# Fitting a minibinder to an EthD domain

A binder at this site has to satisfy two kinds of chemistry at once. The target, an EthD domain-containing protein from Streptomyces sp. NBC_00258, offers greasy side chains close to many acidic ones. Covering the former is generally favorable, but burying the latter without a partner is costly.

Target sequence: MYKVIVFLKKRDGLSREEFVDYYENRHVPLILSMAPSPPIYRRNYLVPEGSASDGFDFDVMVEFGFADKAAHQEWVAQMDRPENRQQNDDDSPNLFHPDSLEIREYVLEEHITS

Starting binder, 82 residues: SYAAELLALAERLRRDPRYRGVYPAGVSDNPEHLQAVAAYDRDTGEQVVLNARGRVVGVMPADEELTVESAREWLRRQSRYV

Here is the predicted structure of the unmutated complex.
Amino acid sequence: MYKVIVFLKKRDGLSREEFVDYYENRHVPLILSMAPSPPIYRRNYLVPEGSASDGFDFDVMVEFGFADKAAHQEWVAQMDRPENRQQNDDDSPNLFHPDSLEIREYVLEEHITS
Amino acid sequence: SYAAELLALAERLRRDPRYRGVYPAGVSDNPEHLQAVAAYDRDTGEQVVLNARGRVVGVMPADEELTVESAREWLRRQSRYV
Repeated sequence: MYKVIVFLKKRDGLSREEFVDYYENRHVPLILSMAPSPPIYRRNYLVPEGSASDGFDFDVMVEFGFADKAAHQEWVAQMDRPENRQQNDDDSPNLFHPDSLEIREYVLEEHITS
Repeated sequence: SYAAELLALAERLRRDPRYRGVYPAGVSDNPEHLQAVAAYDRDTGEQVVLNARGRVVGVMPADEELTVESAREWLRRQSRYV
């Protein structure tokens, strides 16, 4: 499976609960209205454990999974339609910190013990 | 606020002879959604995009006229779907 992960910060002024509520109940439905759901589409909300997360200040790791790279590229092409891009651009700043211009996005090279 | 910090940066850059054409911008028309300041840097000859801390986070193509509209379109090209 072709997997991509993205680390994001919540917009200042949102509590964790407000961030989760907006993401799950407003932004996710918007994304799903634009294209068929990726086979994996997970919001992994980060909860600090033990000491504070020194130097690591992301609030969510978003996980996408596609059958292959071509399926991911097709999904991006559907999202890139002008009307879809416009709706995303109008909504995402309500949710994410403006520093999201410095994107932390990774394609996973998975190694699995079975 | 981050928008207020960007506007303060823009005012500082406008008084600085190093910079020309200083435009605060974001992907939407909402002024609370400002993300960066775009400016022409006379020392490097580049059209730079700065975050609120004054760090360069991007360079706009030299063949695009620097305006608030071109800065917004550049920011939209950096967007991801999450």

Every structure and binding outcome here is computed, not measured. Each variant makes swaps in the template, the best binder so far, and is compared with it. Swapped residues always belong to the binder, and the target's are labelled.

## The binder's loops and tail

Q: Loop residue H33 rests on target P93 and hydrogen-bonds to target N94. What does H33→Y do to binding?

A: Predicted binding is unaltered, and the template stays. Tyrosine adds target P98 but gives up the hydrogen bond, apparently an even trade.

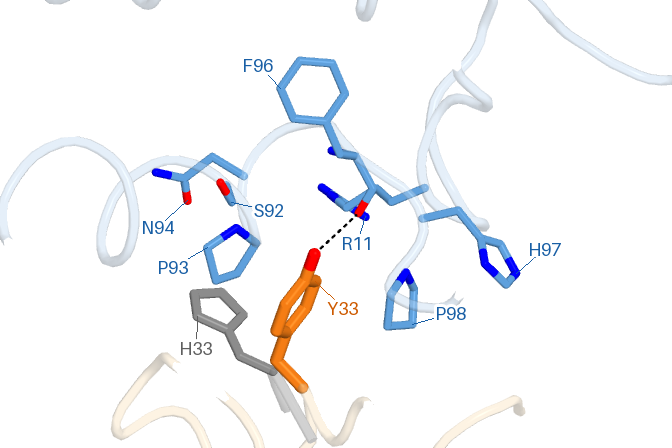
H33→Y near target P93, N94 and P98, with the old side chain gray, the new one orange and target residues blue. These views use one predicted model apiece and draw its polar contacts as dashes; the text counts only contacts that most of the models share.

Q: The backbone of loop residue E32 bonds to target R11. Terminal V82 sits in a pocket against target V6, L8 and F96, its backbone bonded to target Y23 and Y41. Do E32→D and V82→T make a better or a worse binder?

A: A worse one, by prediction. D32 loses its contact, while T82 bonds to target H27 but leaves target V6. A polar group may suit this greasy pocket poorly, though either swap could be responsible.

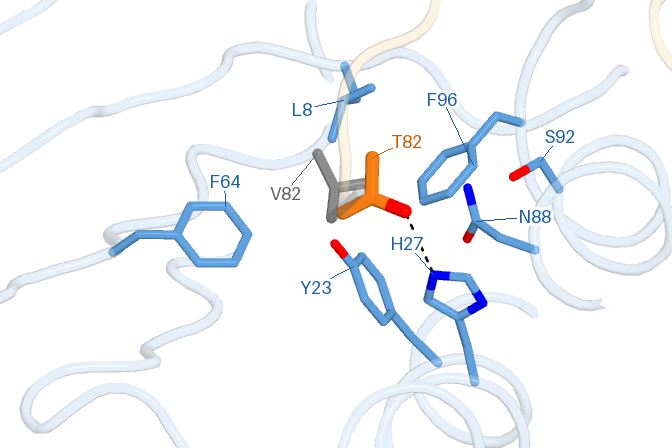
V82→T among target L8, H27 and F96.

Q: Helix residue R76 forms a salt bridge with target D89. Tail residue Y81 lies against target W75, M79, D80 and N88, hydrogen-bonding to the middle pair. Are H33→L, R76→Q and Y81→E expected to enhance or reduce affinity?

A: They are expected to reduce it sharply, and the binder cannot be placed reliably. Trading a ring for an acid beside target D80 is one plausible cause.

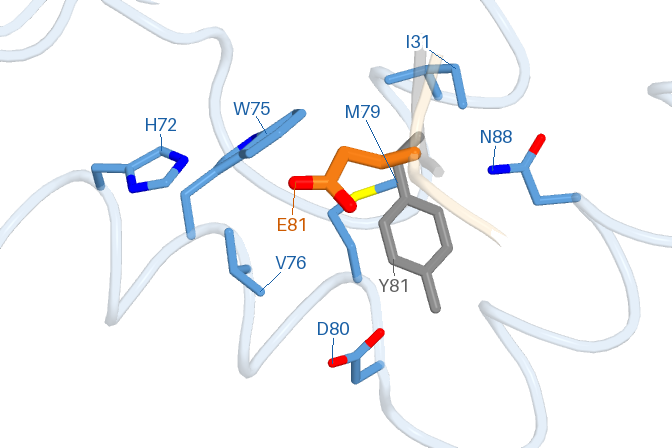
Y81→E near target W75, M79 and D80.

Q: Loop residue V27 leans on target D89 and P93. Does V27→I improve, impair or maintain binding?

A: It likely improves predicted binding, and becomes the template. Isoleucine keeps the same partners, perhaps fitting them more snugly. Elsewhere, binder N51 gains a hydrogen bond to target D99, while contacts with target L101 and E102 shift.

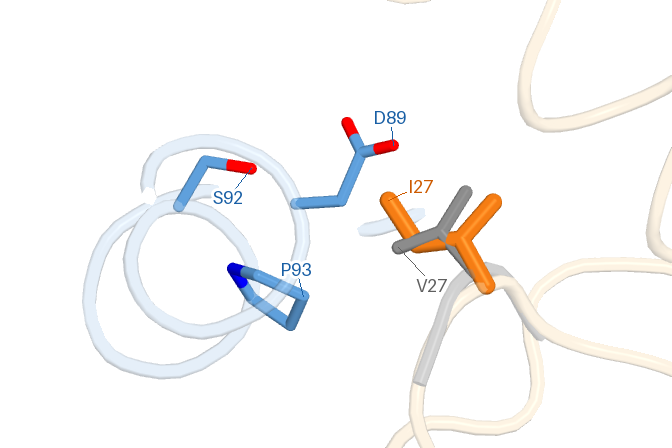
V27→I beside target D89 and P93.

## The target's acidic patches

Q: In the binder's loops, N51 bonds to target D99 and R53 now pairs with target E102. Would N51→D and R53→D, with Y81→F in the tail, give a stronger or a weaker candidate?

A: Much weaker, the prediction suggests. D51 faces the negative charges of target D99 and E102, D53 loses contact, and F81 lacks tyrosine's hydrogen-bonding hydroxyl. Repulsion and lost bonds probably both contribute.

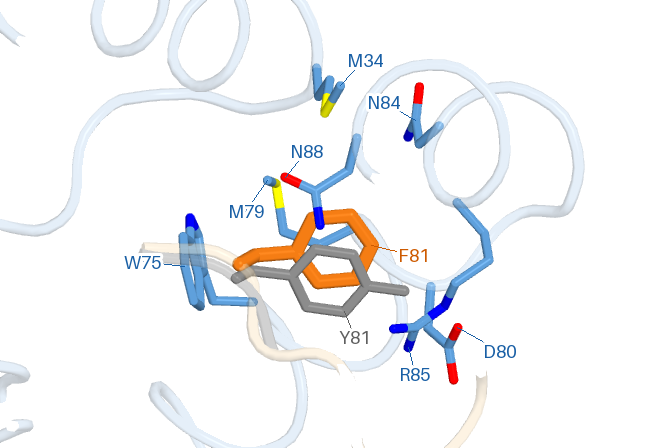
Y81→F near target M79, D80 and N88.

Q: I27 touches target D89 and P93, helix residue E73 has no lasting partner, and tail residue R80 bridges to target E105. What follows from I27→K, E73→I and R80→Q?

A: Reduced binding is predicted. K27 pairs with target D89 but leaves P93, I73 stays unengaged, and Q80 offers target E105 a neutral hydrogen bond. The lost charge pair may matter, though no swap is isolated.

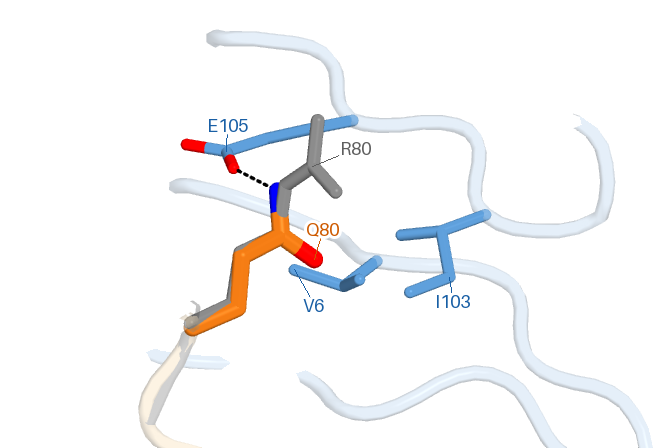
R80→Q near target I103 and E105.

Q: Does I27→Y alone, at that same spot on target D89 and P93, make a better or a worse binder?

A: A worse binder is predicted. Tyrosine keeps only target D89, and binder H33 loses its bond to target N94. The ring may be an awkward shape here.

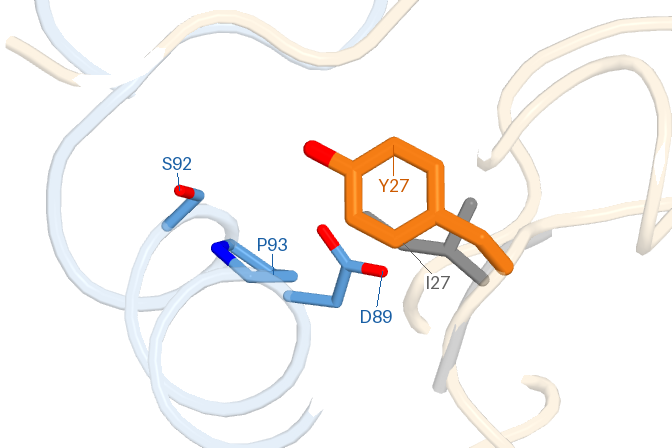
I27→Y beside target D89 and P93.

Q: In this template, R76 only grazes target R85, Q86 and D89. Should R76→M, combined with I27→D beside target D89, enhance or reduce affinity?

A: A large reduction is expected, with no trustworthy arrangement of the complex. Removing a positive charge and adding a negative one near target D89 plausibly creates repulsion.

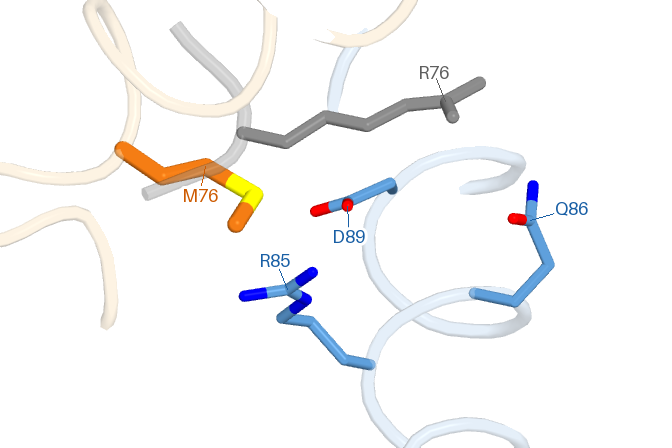
R76→M laid onto the earlier design's pose, near target R85, Q86 and D89.

Q: Does R76→Y alone, replacing those light contacts, improve, impair or maintain binding?

A: It likely impairs modelled binding severely, again leaving the binder's placement uncertain. Arginine's faint contacts do not explain so large an effect.

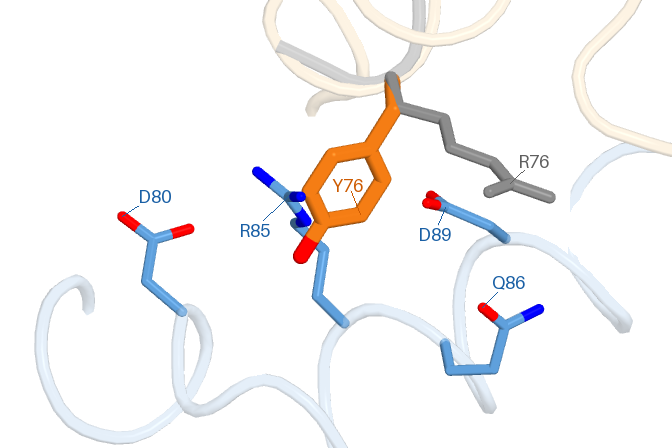
R76→Y laid onto the earlier design's pose, near target R85 and D89.

Q: Would R76→L at that helix position, with H33→Y over target P93 and N94, be stronger or weaker?

A: Neither; it seems equivalent in the model and is not kept. L76 rests on target D89 and bonds through its backbone to target R85, while Y33 again reaches target P98. A positive charge at 76 therefore appears dispensable, at least in this pairing.

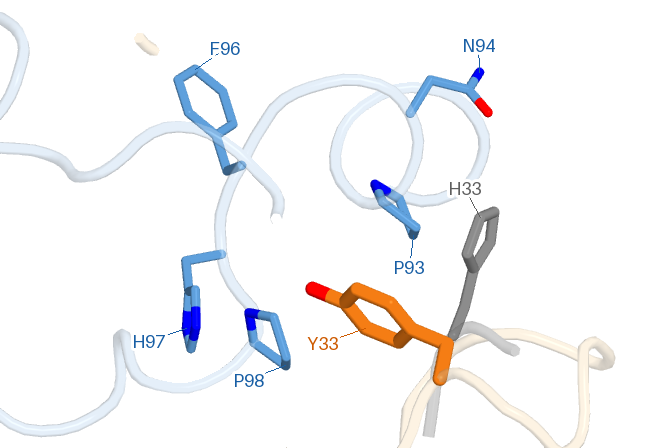
H33→Y near target P93 and P98.

Q: Helix residue A4 has no regular partner, loop residue S28 brushes target D89, and tail residue S79 hydrogen-bonds to that aspartate. What do A4→E, S28→N and S79→R do?

A: Predicted binding is enhanced, and all three enter the template. N28 bonds to the backbone of target D89, and R79 forms a salt bridge with its side chain despite lying against positive target R85. E4 stays unengaged. Gripping the aspartate more fully probably helps, but the credit cannot be divided.

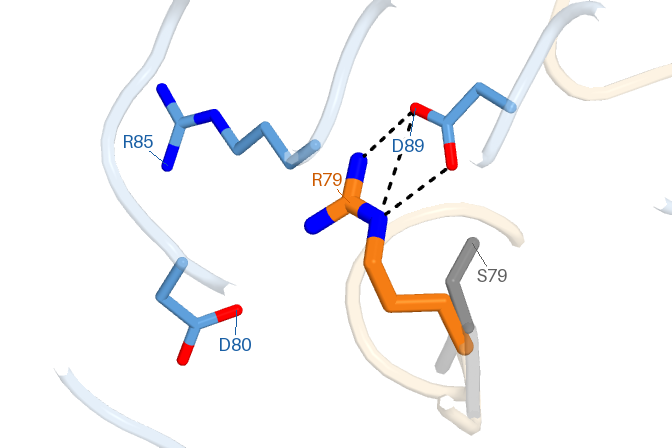
S79→R near target R85 and D89.

Q: I27 still meets target D89 and P93, and loop residue V56 skims target L101. Do I27→K and V56→Y make a better or a worse binder?

A: Neither; predictions stay comparable, and the template stands. K27 touches target D89 without a salt bridge, and Y56 remains peripheral. Lysine appears tolerable in this setting.

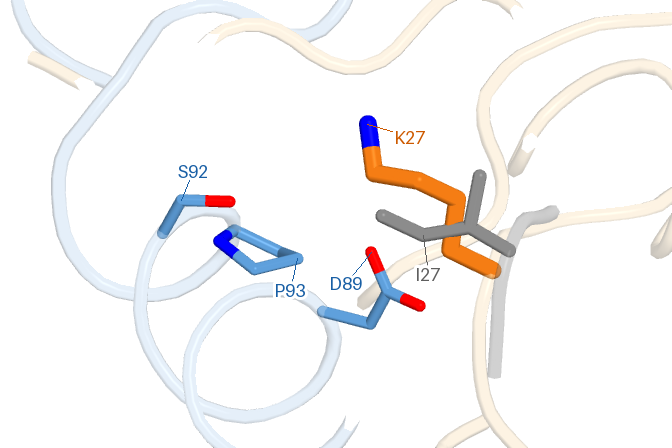
I27→K beside target D89 and P93.

## The target's prolines and pocket

Q: H33 holds target P93 and N94, and V82 meets target V6, L8 and F96. Are H33→I and V82→A expected to enhance or reduce affinity?

A: They are expected to reduce it greatly. I33 cannot hydrogen-bond to target N94, and A82 keeps its backbone bonds but no longer reaches target V6. An underfilled pocket may be part of the cost.

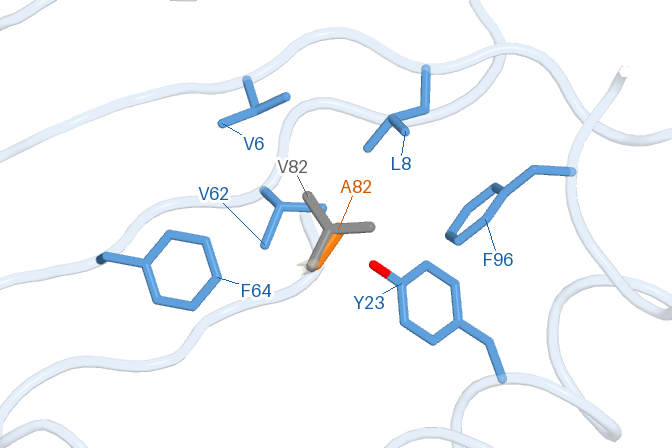
V82→A among target V6, L8 and F96.

Q: I27 and H33 share target P93. Do I27→Y and H33→F improve, impair or maintain binding?

A: They likely impair predicted binding heavily. Y27 leaves the proline, and F33 reaches target P98 but loses the N94 bond. Y27 was already unfavorable alone, and phenylalanine may compound that.

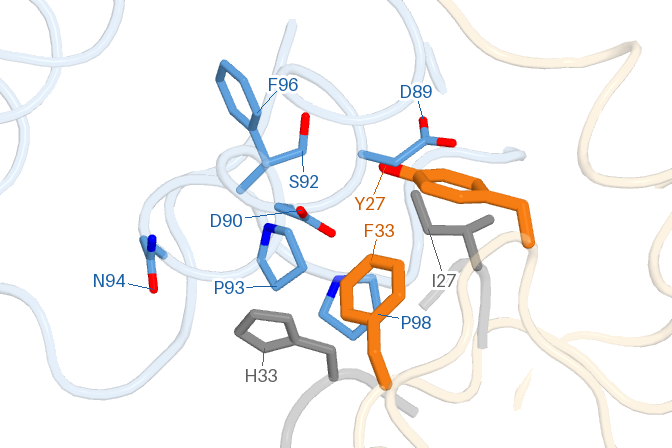
H33→F and I27→Y around target D89, P93 and P98.

Q: Loop residue D16 and strand residue L50 make no persistent target contact. Would D16→E and L50→F, with H33→Y at target P93 and N94, be stronger or weaker?

A: Weaker, it seems from the model. Y33 adds target P98 and a bond to the backbone of target F96, while binder N51 leaves target D99. E16 and F50 remain unengaged. Since H33→Y was neutral earlier, they may act indirectly, but the contacts leave the cause unclear.

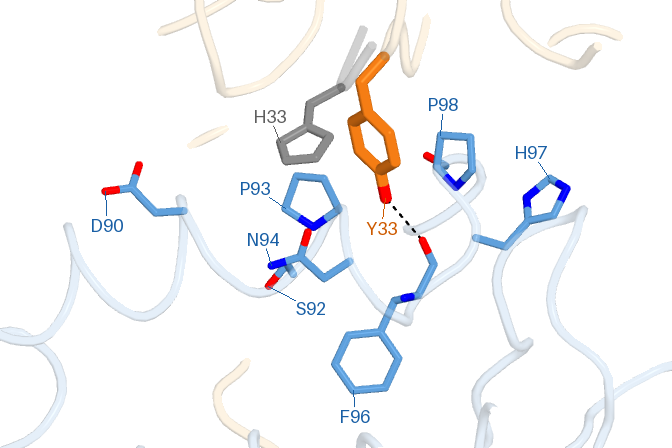
H33→Y near target P93, F96 and P98.

Q: Helix residue A3 has no steady partner, while V82 occupies the pocket at target V6, L8 and F96. What follows from A3→R and V82→Y?

A: Enhanced binding is predicted, and both join the template. Y82 keeps valine's contacts and extends to target I103, which binder R80 releases. R3 finds no partner, although neighboring Y2 gains a backbone bond to target D12. A fuller pocket is the likelier explanation, but neither swap is tried alone.

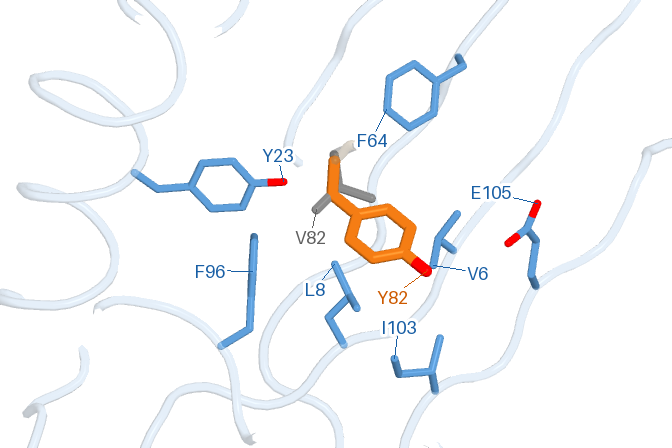
V82→Y among target V6, L8, F96 and I103.

## The edges of the interface

Q: V56 skims target L101, and strand residue V57 rests against it. Do V56→I and V57→T make a better or a worse binder?

A: Neither; the prediction is comparable, so the template stays. Both contacts persist, suggesting that this edge tolerates modest changes in size and polarity.

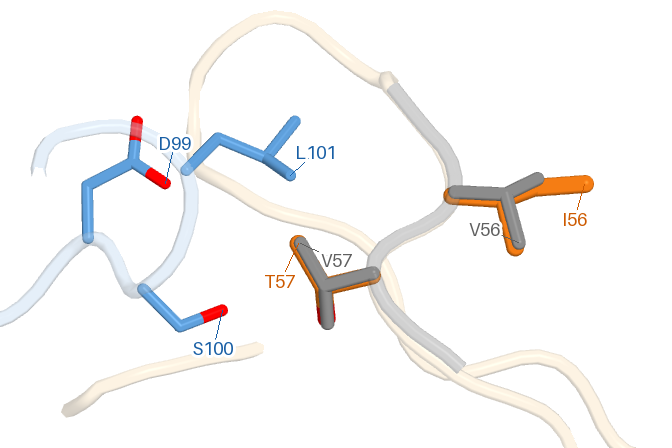
V56→I and V57→T near target L101.

Q: I27 now touches only target D89. Is I27→R expected to enhance or reduce affinity?

A: It is expected to reduce it, even though arginine forms a salt bridge with that aspartate. Binder R76 and R79 are already nearby, so another positive charge may not repay the cost of shedding its water.

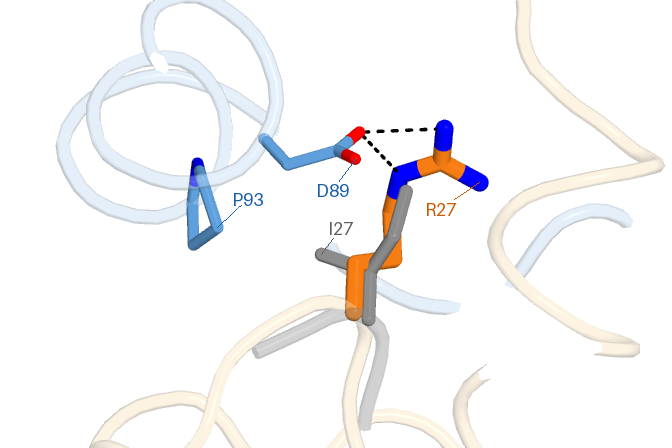
I27→R beside target D89 and P93.

Q: S1, at the binder's start, just brushes target D12. Does S1→A improve, impair or maintain binding?

A: It likely maintains predicted binding and is not adopted. Alanine brushes the same residue, so the hydroxyl apparently contributes little.

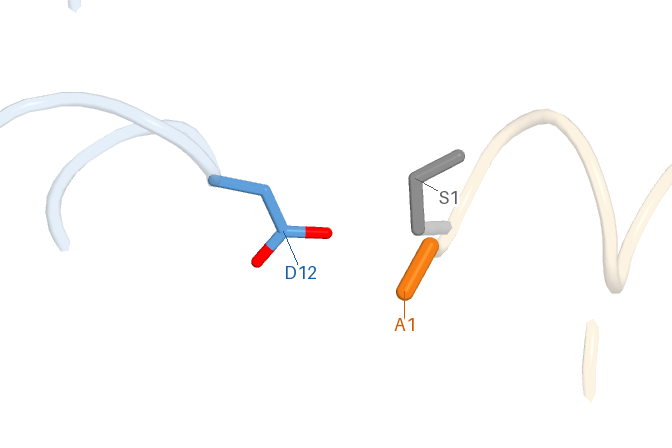
S1→A near target D12.

## What this target wants

The best design carries A3→R, A4→E, V27→I, S28→N, S79→R and V82→Y. It is predicted to bind far better than the starting binder, with a confidently modelled interface.

Final sequence: SYREELLALAERLRRDPRYRGVYPAGINDNPEHLQAVAAYDRDTGEQVVLNARGRVVGVMPADEELTVESAREWLRRQRRYY

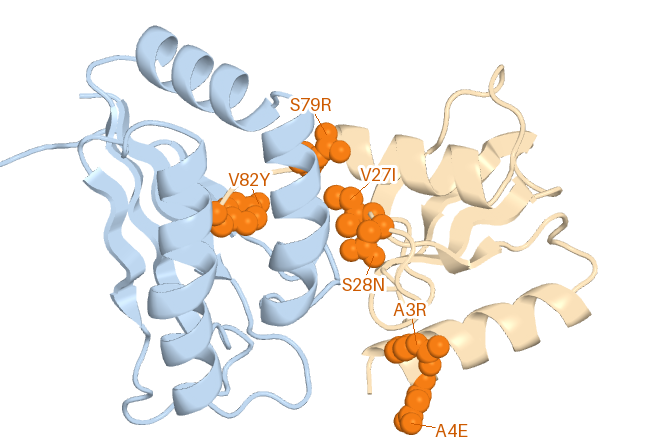
The final complex, with the target pale blue, the binder pale orange and side chains that differ from the start as orange spheres.

The predictions favor an aromatic tail: binder Y82 filling the pocket at target V6, L8, F96 and I103, and binder Y81 combining ring contacts with hydrogen bonds to target M79 and D80. Around target D89, they favor isoleucine at binder position 27, the only isolated gain, alongside N28, R76 and R79. Histidine or tyrosine at binder position 33 suits target P93, while binder Y2 and N51 cover target H97 to D99. Binder positions 1, 56 and 57 appear forgiving.

They disfavor tyrosine or arginine at binder position 27 and tyrosine at 76. On evidence from combined swaps, they also disfavor alanine or threonine at 82, replacing Y81, and acids facing the target's acids. A new salt bridge alone does not ensure better predicted binding, because the side chain must also suit its surroundings.